# Fitting a nanobody to a Legionella cadherin domain-containing protein

This site on a cadherin domain-containing protein from Legionella places nonpolar side chains close to acidic groups and exposed backbone. A binder has to cover the oily surface while giving any polar group it buries a partner in place of water. All structures and binding effects described here are computed, not measured.

Target sequence: MTTYKFKLVLISSLIFCSLSYAASQSSCPKVIKPLLDWAIPPQYTAAIPTGQAFQGNNLTFSVIAKPRNTSNIVSINPQTGEVHINAKFGDQFDITVLAKNPCGQIAASFNVIIDEGNSDLID

Starting nanobody: QLQLVESGGGLVQAGGSLRLSCTASGSAYSMGWFRQGPGKEREFVAVIFFSSGNTYYVDSVKGRFTISRDNAKNTLYLQMNSLKSEDTAVYYCAAVPSPNEIPFRYWGKGTRVTVSS

This is the structural model for those sequences.
């Protein structure tokens, strides 16, 4: 009655394969919330928690922005996805956040408007 | 909680004018207009910053649209002149309650503008 035991072993290996497949699909980056546009004052530092808009395992974040005024600086924490805007002068531009892991990458964008303020606020 | 109610949408011929209104239930740091055309993503149209009085527009509406506010009525306006078919969209009022919060957190339900040729 040794053939009966071989059939039991084959059934358990199918369960293991399906668990591996499900884990693999959950790792790719997804956008799960929209990124909202920002309207901020001059001479102001904004911290935007964009990492919360993404889902995926072991995400690394990067940012693309082209402020028209180079005194306005945009950076990102690559581990958290927190975008920092050091706003000095009036400007308008898009920010694109990229979330990446070995499975792939995804992007989301939002618009930023920096108020010029009063003429006395240039410095 | 800030509530925003748009009005003034409708059907207008190309070259015509329309004035949108948005009544706010409270104060804000800034307010703006966004629009979503058929099959398009929502896009920025105009914003006014209340502390400075400065206004900002998307390039496609500069010289044609004017954003303004009546502080006594707590009402935001968008005067739209020289309307074109590409201005056809649902127009949304949006508000930034303070610079320390997520901007444009509060939105109206929108008002439809249709520009016919």
């Amino acid at each position: 009655m040794t053939t009966y035991k071989f059939k039991l072993v084959l059934i358990s290996s199918l369960i293991f394969c399906s668990l591996s497949y499900a884990a693999s699909q959950s790792s790719c980056p997804k956008v799960i919330k929209p990124l909202l546009d920002w309207a901020i004052p001059p001479q102001y530092t904004a911290a935007i928690p964009t990492g919360q808009a993404f889902q995926g395992n072991n995400l690394t974040f990067s940012v693309i922005a082209k402020p028209r005024n180079t005194s306005n600086i945009v950076s990102i924490n690559p581990q958290t996805g927190e975008v920092h805007i050091n706003a000095k002068f009036g400007d308008q531009f898009d920010i694109t956040v990229l979330a990446k892991n070995p499975c792939g990458q995804i992007a989301a964008s939002f618009n930023v408007i920096i108020d010029e303020g009063n003429s006395d606020l240039i410095d | 909680q800030l509530q925003l109610v748009e009005s003034g949408g409708g059907l207008v011929q190309a070259g015509g004018s329309l004035r949108l209104s948005c009544t706010a239930s409270g104060s804000a740091y800034s307010m703006g207009w966004f629009r979503q055309g058929p099959g398009k993503e929502r896009e920025f149209v105009a914003v006014i910053f209340f502390s400075s009085g400065n206004t900002y527009y998307v390039d496609s509406v500069k010289g044609r649209f004017t954003i303004s506010r009546d502080n006594a009525k707590n009402t935001l306006y968008l005067q739209m002149n020289s309307l074109k078919s590409e201005d056809t969209a649902v127009y949304y009022c949006a508000a930034v309650p303070s610079p320390n919060e997520i901007p444009f957190r509060y939105w109206g339900k929108g008002t439809r503008v249709t520009v016919s040729s």

Residues are numbered sequentially along each chain, not by an antibody scheme. The nanobody meets two stretches of the target. Binder Y29, F34, P99, P103 and F104 lie against target D37 to Y44, while binder F44, V47, S52, N54 and Y56 meet target I113 to G117. Binder F49 spans both. Each design is made from, and compared with, the best design so far.

## 1. S52H and N54H

With S52H and N54H, the nanobody is predicted to bind worse. Both original side chains hydrogen bond to target D115, and binder N54 also bonds to the backbone of target G117. The histidines cannot be placed reliably, but their rings may be too bulky to reproduce that arrangement. The starting design stays.

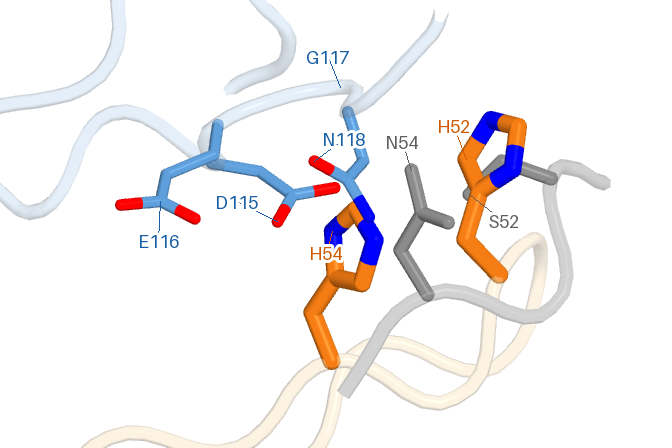
Binder S52H and N54H beside target D115, E116, G117 and N118, with old side chains in gray, new ones in orange and target residues in blue. These views use one predicted model apiece and draw its polar contacts as dashes; the text goes by what most predictions agree on, which may be fewer bonds.

## 2. F49M and N54R

Combining F49M with N54R is predicted to weaken binding greatly, and neither is kept. Binder F49 rests against target A39, I40, I113 and D115. The new contacts are uncertain. Methionine lacks the flat ring, and arginine may be too long to bond as asparagine does, so either could be responsible.

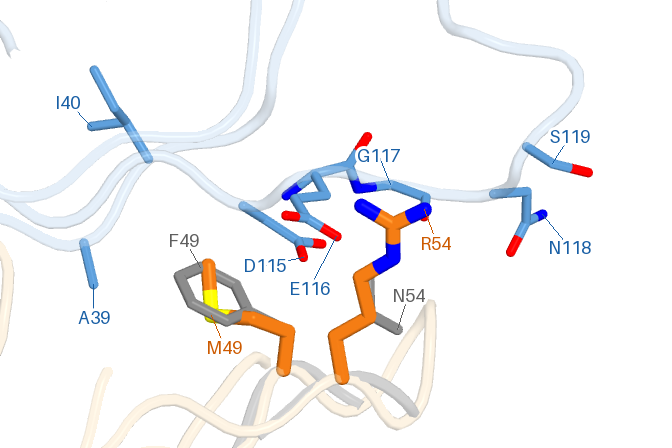
Binder F49M and N54R, overlaid on the earlier pose, near target A39, I40 and D115 to S119.

## 3. Y29W and N54R

The pair Y29W and N54R is predicted to be harmful and is dropped. Binder Y29 originally lies on target P41, and neither new residue has a dependable position. Arginine might seem a natural partner for target D115, but neither design containing it at position 54 shows a net benefit.

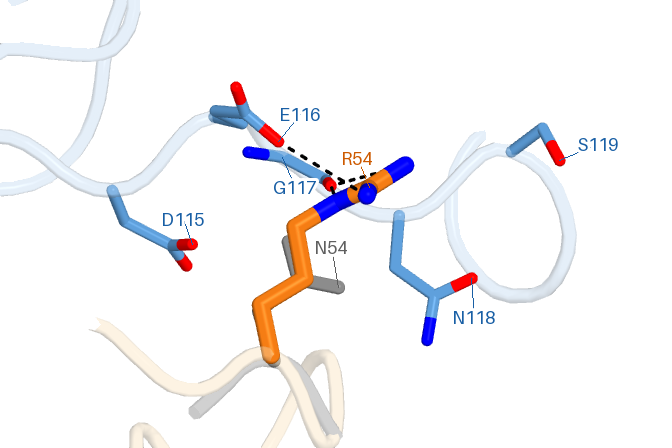
Binder N54R beside target D115 to S119.

## 4. V96I

On its own, V96I is predicted to weaken binding. Binder V96 only grazes target A39, and the isoleucine has no trustworthy pose, so the contacts do not explain the loss. There may be little room for an extra carbon here. Valine stays.

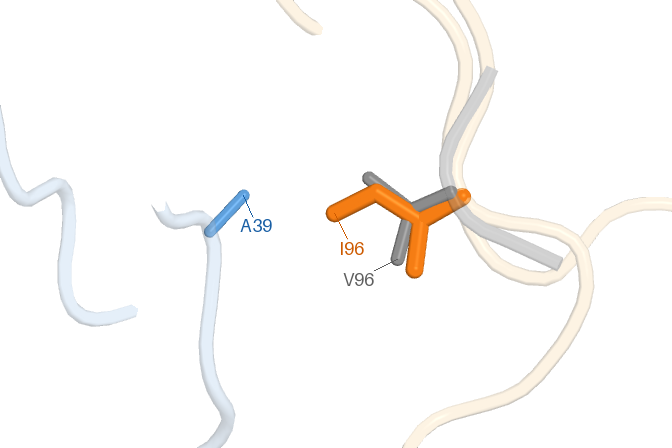
Binder V96I near target A39, overlaid on the earlier pose.

## 5. V47Y and Y56M

The design carrying V47Y and Y56M is predicted to bind far worse and is set aside. Both original residues touch target I113, and the hydroxyl-bearing binder Y56 also hydrogen bonds to target D115 and the backbone of E116. No reliable structure emerges. Methionine lacks that hydroxyl, while a tyrosine at binder position 47 could crowd target I113.

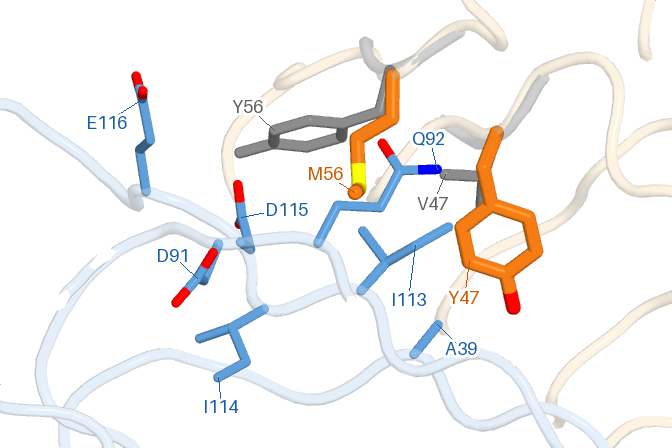
Binder V47Y and Y56M, overlaid on the earlier pose, with target A39, D91, Q92 and I113 to E116.

## 6. N100S and I102P

Together, N100S and I102P are predicted to strengthen binding greatly, and both are carried forward. Binder position 100 only brushes target Y44, before and after. Binder I102 makes marginal contact with target L36 and W38, whereas P102 sits against target W38, I40 and Y44 and forms a backbone-to-backbone hydrogen bond with A39.

Nearby, binder P103 gains contact with target L36, and the backbone of binder F104 bonds to that of target D37, although binder F49 loses contact with target I40. Proline restricts backbone rotation and may hold this loop in a shape that pairs with the target chain. The contacts point toward I102P, but this design does not separate the two replacements.

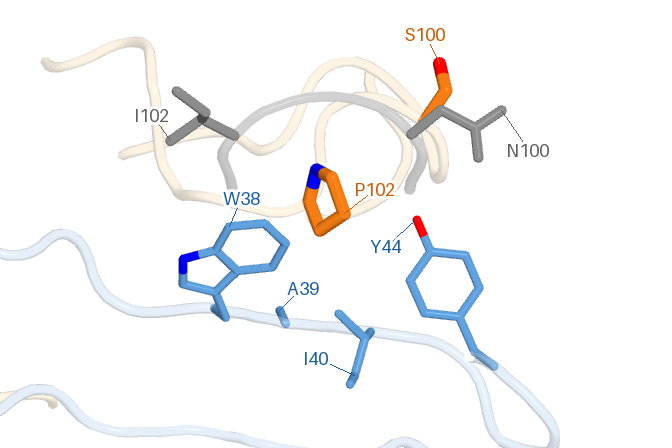
Binder N100S and I102P with target W38, A39, I40 and Y44, the old binder overlaid on the new pose.

## 7. N54K and F104N

Introducing N54K and F104N is predicted to be very harmful, so design 6 remains the best so far. There, binder N54 bonds to target D115, and binder F104 lies against target D37 and A39. The new arrangement is unresolved. Asparagine offers much less nonpolar surface than phenylalanine, and lysine may overshoot the short hydrogen bond at position 54.

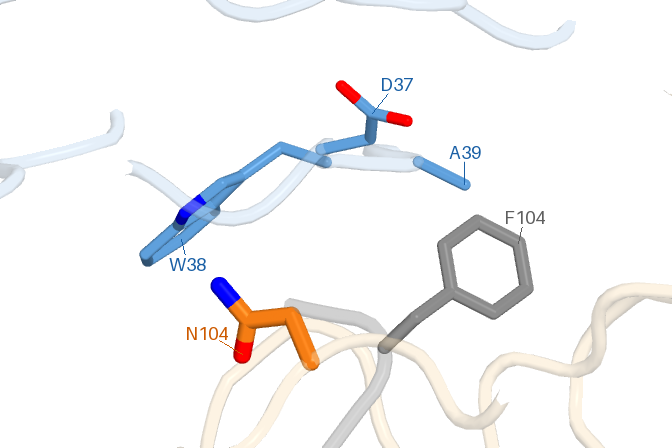
Binder F104N beside target D37, W38 and A39.

## 8. F49W

The single replacement F49W is predicted to weaken binding sharply. Binder F49 fits among target A39, I113 and D115, while tryptophan cannot be positioned with confidence. Aromatic character alone is evidently not enough, and the larger ring system probably exceeds the available space. Phenylalanine is retained.

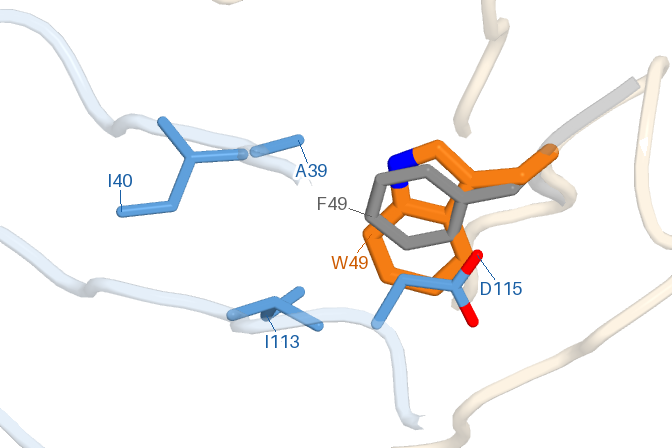
Binder F49W, overlaid on the earlier pose, among target A39, I40, I113 and D115.

## 9. Y29W and S52N

With Y29W and S52N, the design is predicted to bind worse and is not kept. Binder W29 retains the tyrosine's contact with target P41 and adds A39 and I40. Binder N52 still bonds to target D115, but touches N118 instead of G117. These contacts do not account for the result, a reminder that touching more of the target need not improve a design.

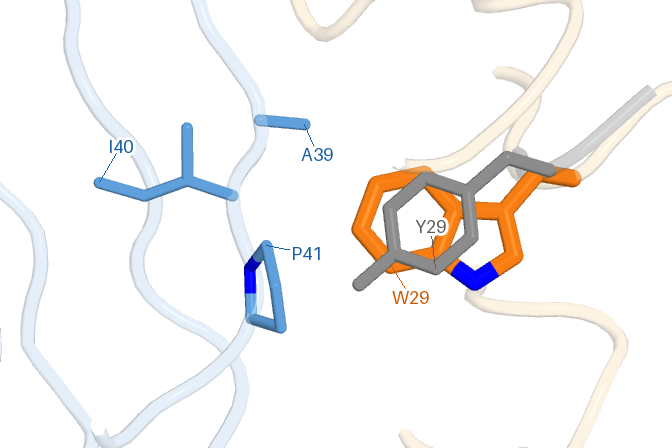
Binder Y29W beside target A39, I40 and P41.

## 10. S30A and S100N

The replacements S30A and S100N are predicted to be helpful, making this the best design so far. Binder S30 skims target A39, while A30 has no persistent target contact. Binder position 100 returns to its starting asparagine and still only brushes target Y44. The contacts offer no clear explanation, and neither replacement can be credited alone. Both are carried forward alongside P102.

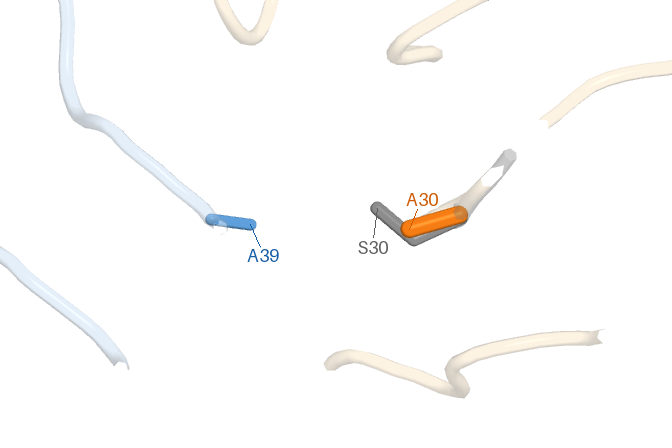
Binder S30A near target A39.

## 11. Y29M and N54W

Pairing Y29M with N54W is predicted to make the nanobody bind much worse, and both are discarded. The replacements remove the ring that lies on target P41 and the amide that bonds to target D115 and G117. Their own contacts are uncertain, though tryptophan seems a poor fit for a small polar position.

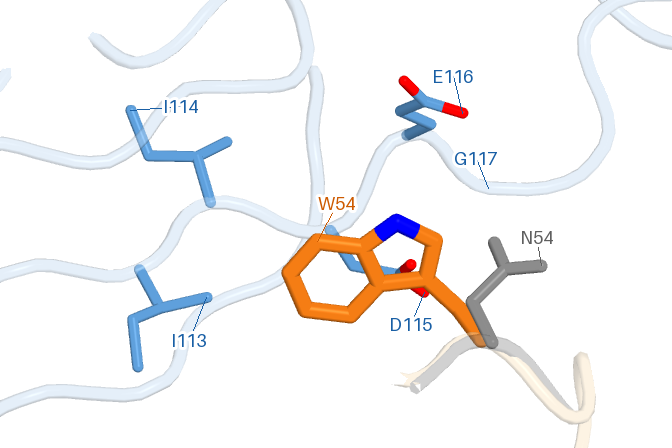
Binder N54W, overlaid on the earlier pose, beside target I113 to G117.

## 12. F49W and V96M

F49W combined with V96M is predicted to be strongly harmful, leaving design 10 in place. Both original residues lie near target A39, binder V96 only marginally, and neither new one is reliably placed. F49W alone is already very costly in design 8, so methionine provides no rescue, and its own effect is unknown.

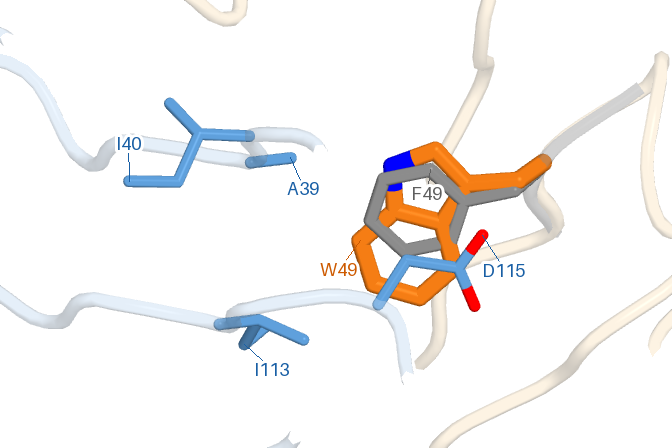
Binder F49W with target A39, I40, I113 and D115, overlaid on the earlier pose.

## 13. Y56R

Y56R is predicted to weaken binding. The arginine keeps contact with target I113, reaches D91 and forms a salt bridge with E116. However, it gives up the tyrosine's hydrogen bonds to target D115 and the E116 backbone, and brings positive charge close to target R68. Binder F44 gains contact with target Q92, while binder V47 loses target I113. The salt bridge apparently cannot repay the lost interactions and the repulsion, so tyrosine stays.

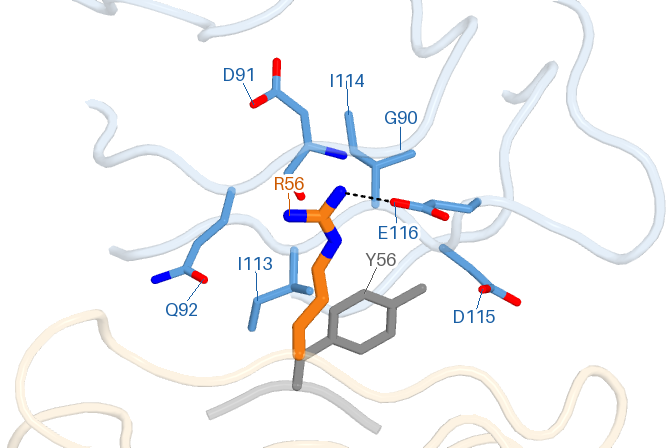
Binder Y56R with target G90 to Q92 and I113 to E116.

## 14. Y56D and P99L

A design with Y56D and P99L is predicted to bind far worse and is dropped. Beforehand, binder Y56 bonds to target D115 and E116, and binder P99 touches target P41 and bonds through its backbone to target Y44. Without a dependable new pose, the causes are tentative: aspartate may be repelled by the acidic loop, and leucine may loosen a shape held by proline.

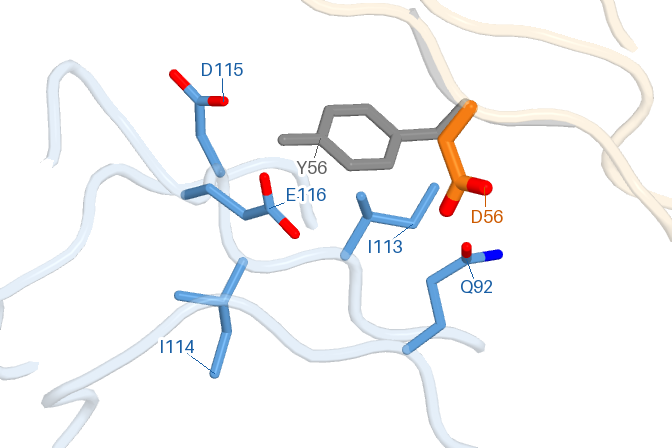
Binder Y56D, overlaid on the earlier pose, near target Q92 and I113 to E116.

## 15. P103V

P103V is predicted to strengthen binding and is carried forward. Valine touches target L36 and W38, just as proline does. The gains appear elsewhere: binder F44 reaches target Q92, binder Y56 reaches target G90, and binder F104 reaches target I113. Valine may preserve the nonpolar contact while freeing the backbone enough for the nanobody to settle more closely.

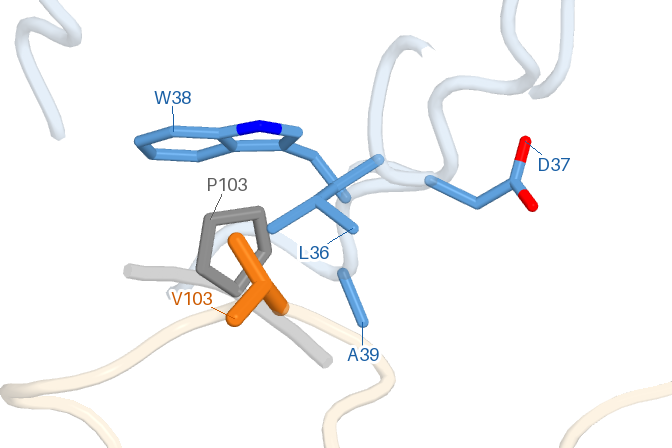
Binder P103V beside target L36, D37, W38 and A39.

## 16. F49K

F49K is predicted to be severely harmful and is not kept. It removes the ring between target A39, I113 and D115, and the lysine has no well-defined pose. Although lysine could in principle pair with target D115, burying a charge beside the nonpolar residues probably costs more than it returns.

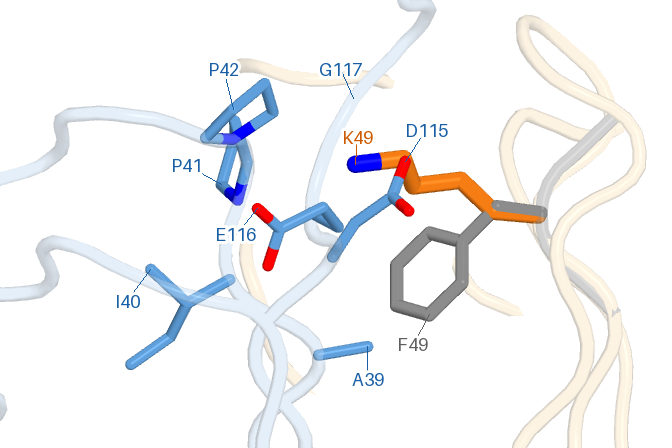
Binder F49K, overlaid on the earlier pose, with target A39 to P42 and D115 to G117.

## What this target wants from a binder

Design 15 is the best overall. It differs from the start by S30A, I102P and P103V, is predicted to bind far better, and has a confidently modelled interface.

Final sequence: QLQLVESGGGLVQAGGSLRLSCTASGSAYAMGWFRQGPGKEREFVAVIFFSSGNTYYVDSVKGRFTISRDNAKNTLYLQMNSLKSEDTAVYYCAAVPSPNEPVFRYWGKGTRVTVSS

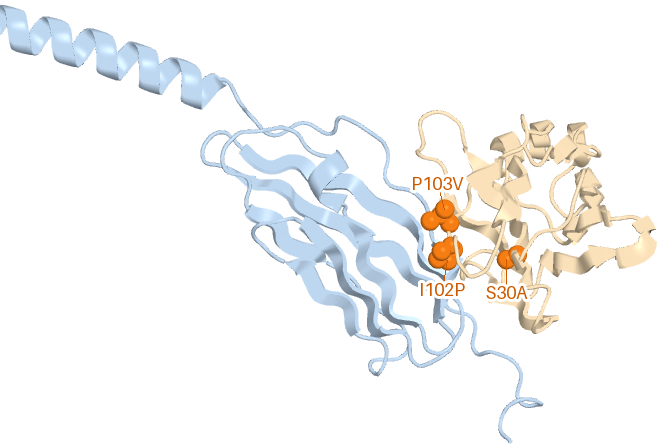
The whole final complex, with the target in pale blue, the binder in pale orange and side chains that differ from the start as orange spheres.

The predictions favor a nonpolar binder loop that also pairs with the target's backbone. Binder P102, V103 and F104 gather around target W38, with backbone hydrogen bonds to target A39 and D37. Proline's value depends on its position: the best design has it at 102, but valine is preferred at 103.

Between target A39 and I113, the predictions favor phenylalanine at binder position 49, with binder F44 and V47 also covering I113. At target D115 they favor neutral hydrogen bond donors: tyrosine at binder position 56, and the short S52 and N54. The evidence for positions 52 and 54, as for Y29, A30, V47, P99 and F104, comes only from paired replacements and is less firm.

The replacements to avoid are tryptophan or lysine at binder position 49, isoleucine at 96, and arginine at 56. More broadly, every design that puts a charge at binder position 49, 54 or 56 is predicted to bind worse. Acidic as this site is, the predictions favor close fit and well-placed hydrogen bonds over added positive charge.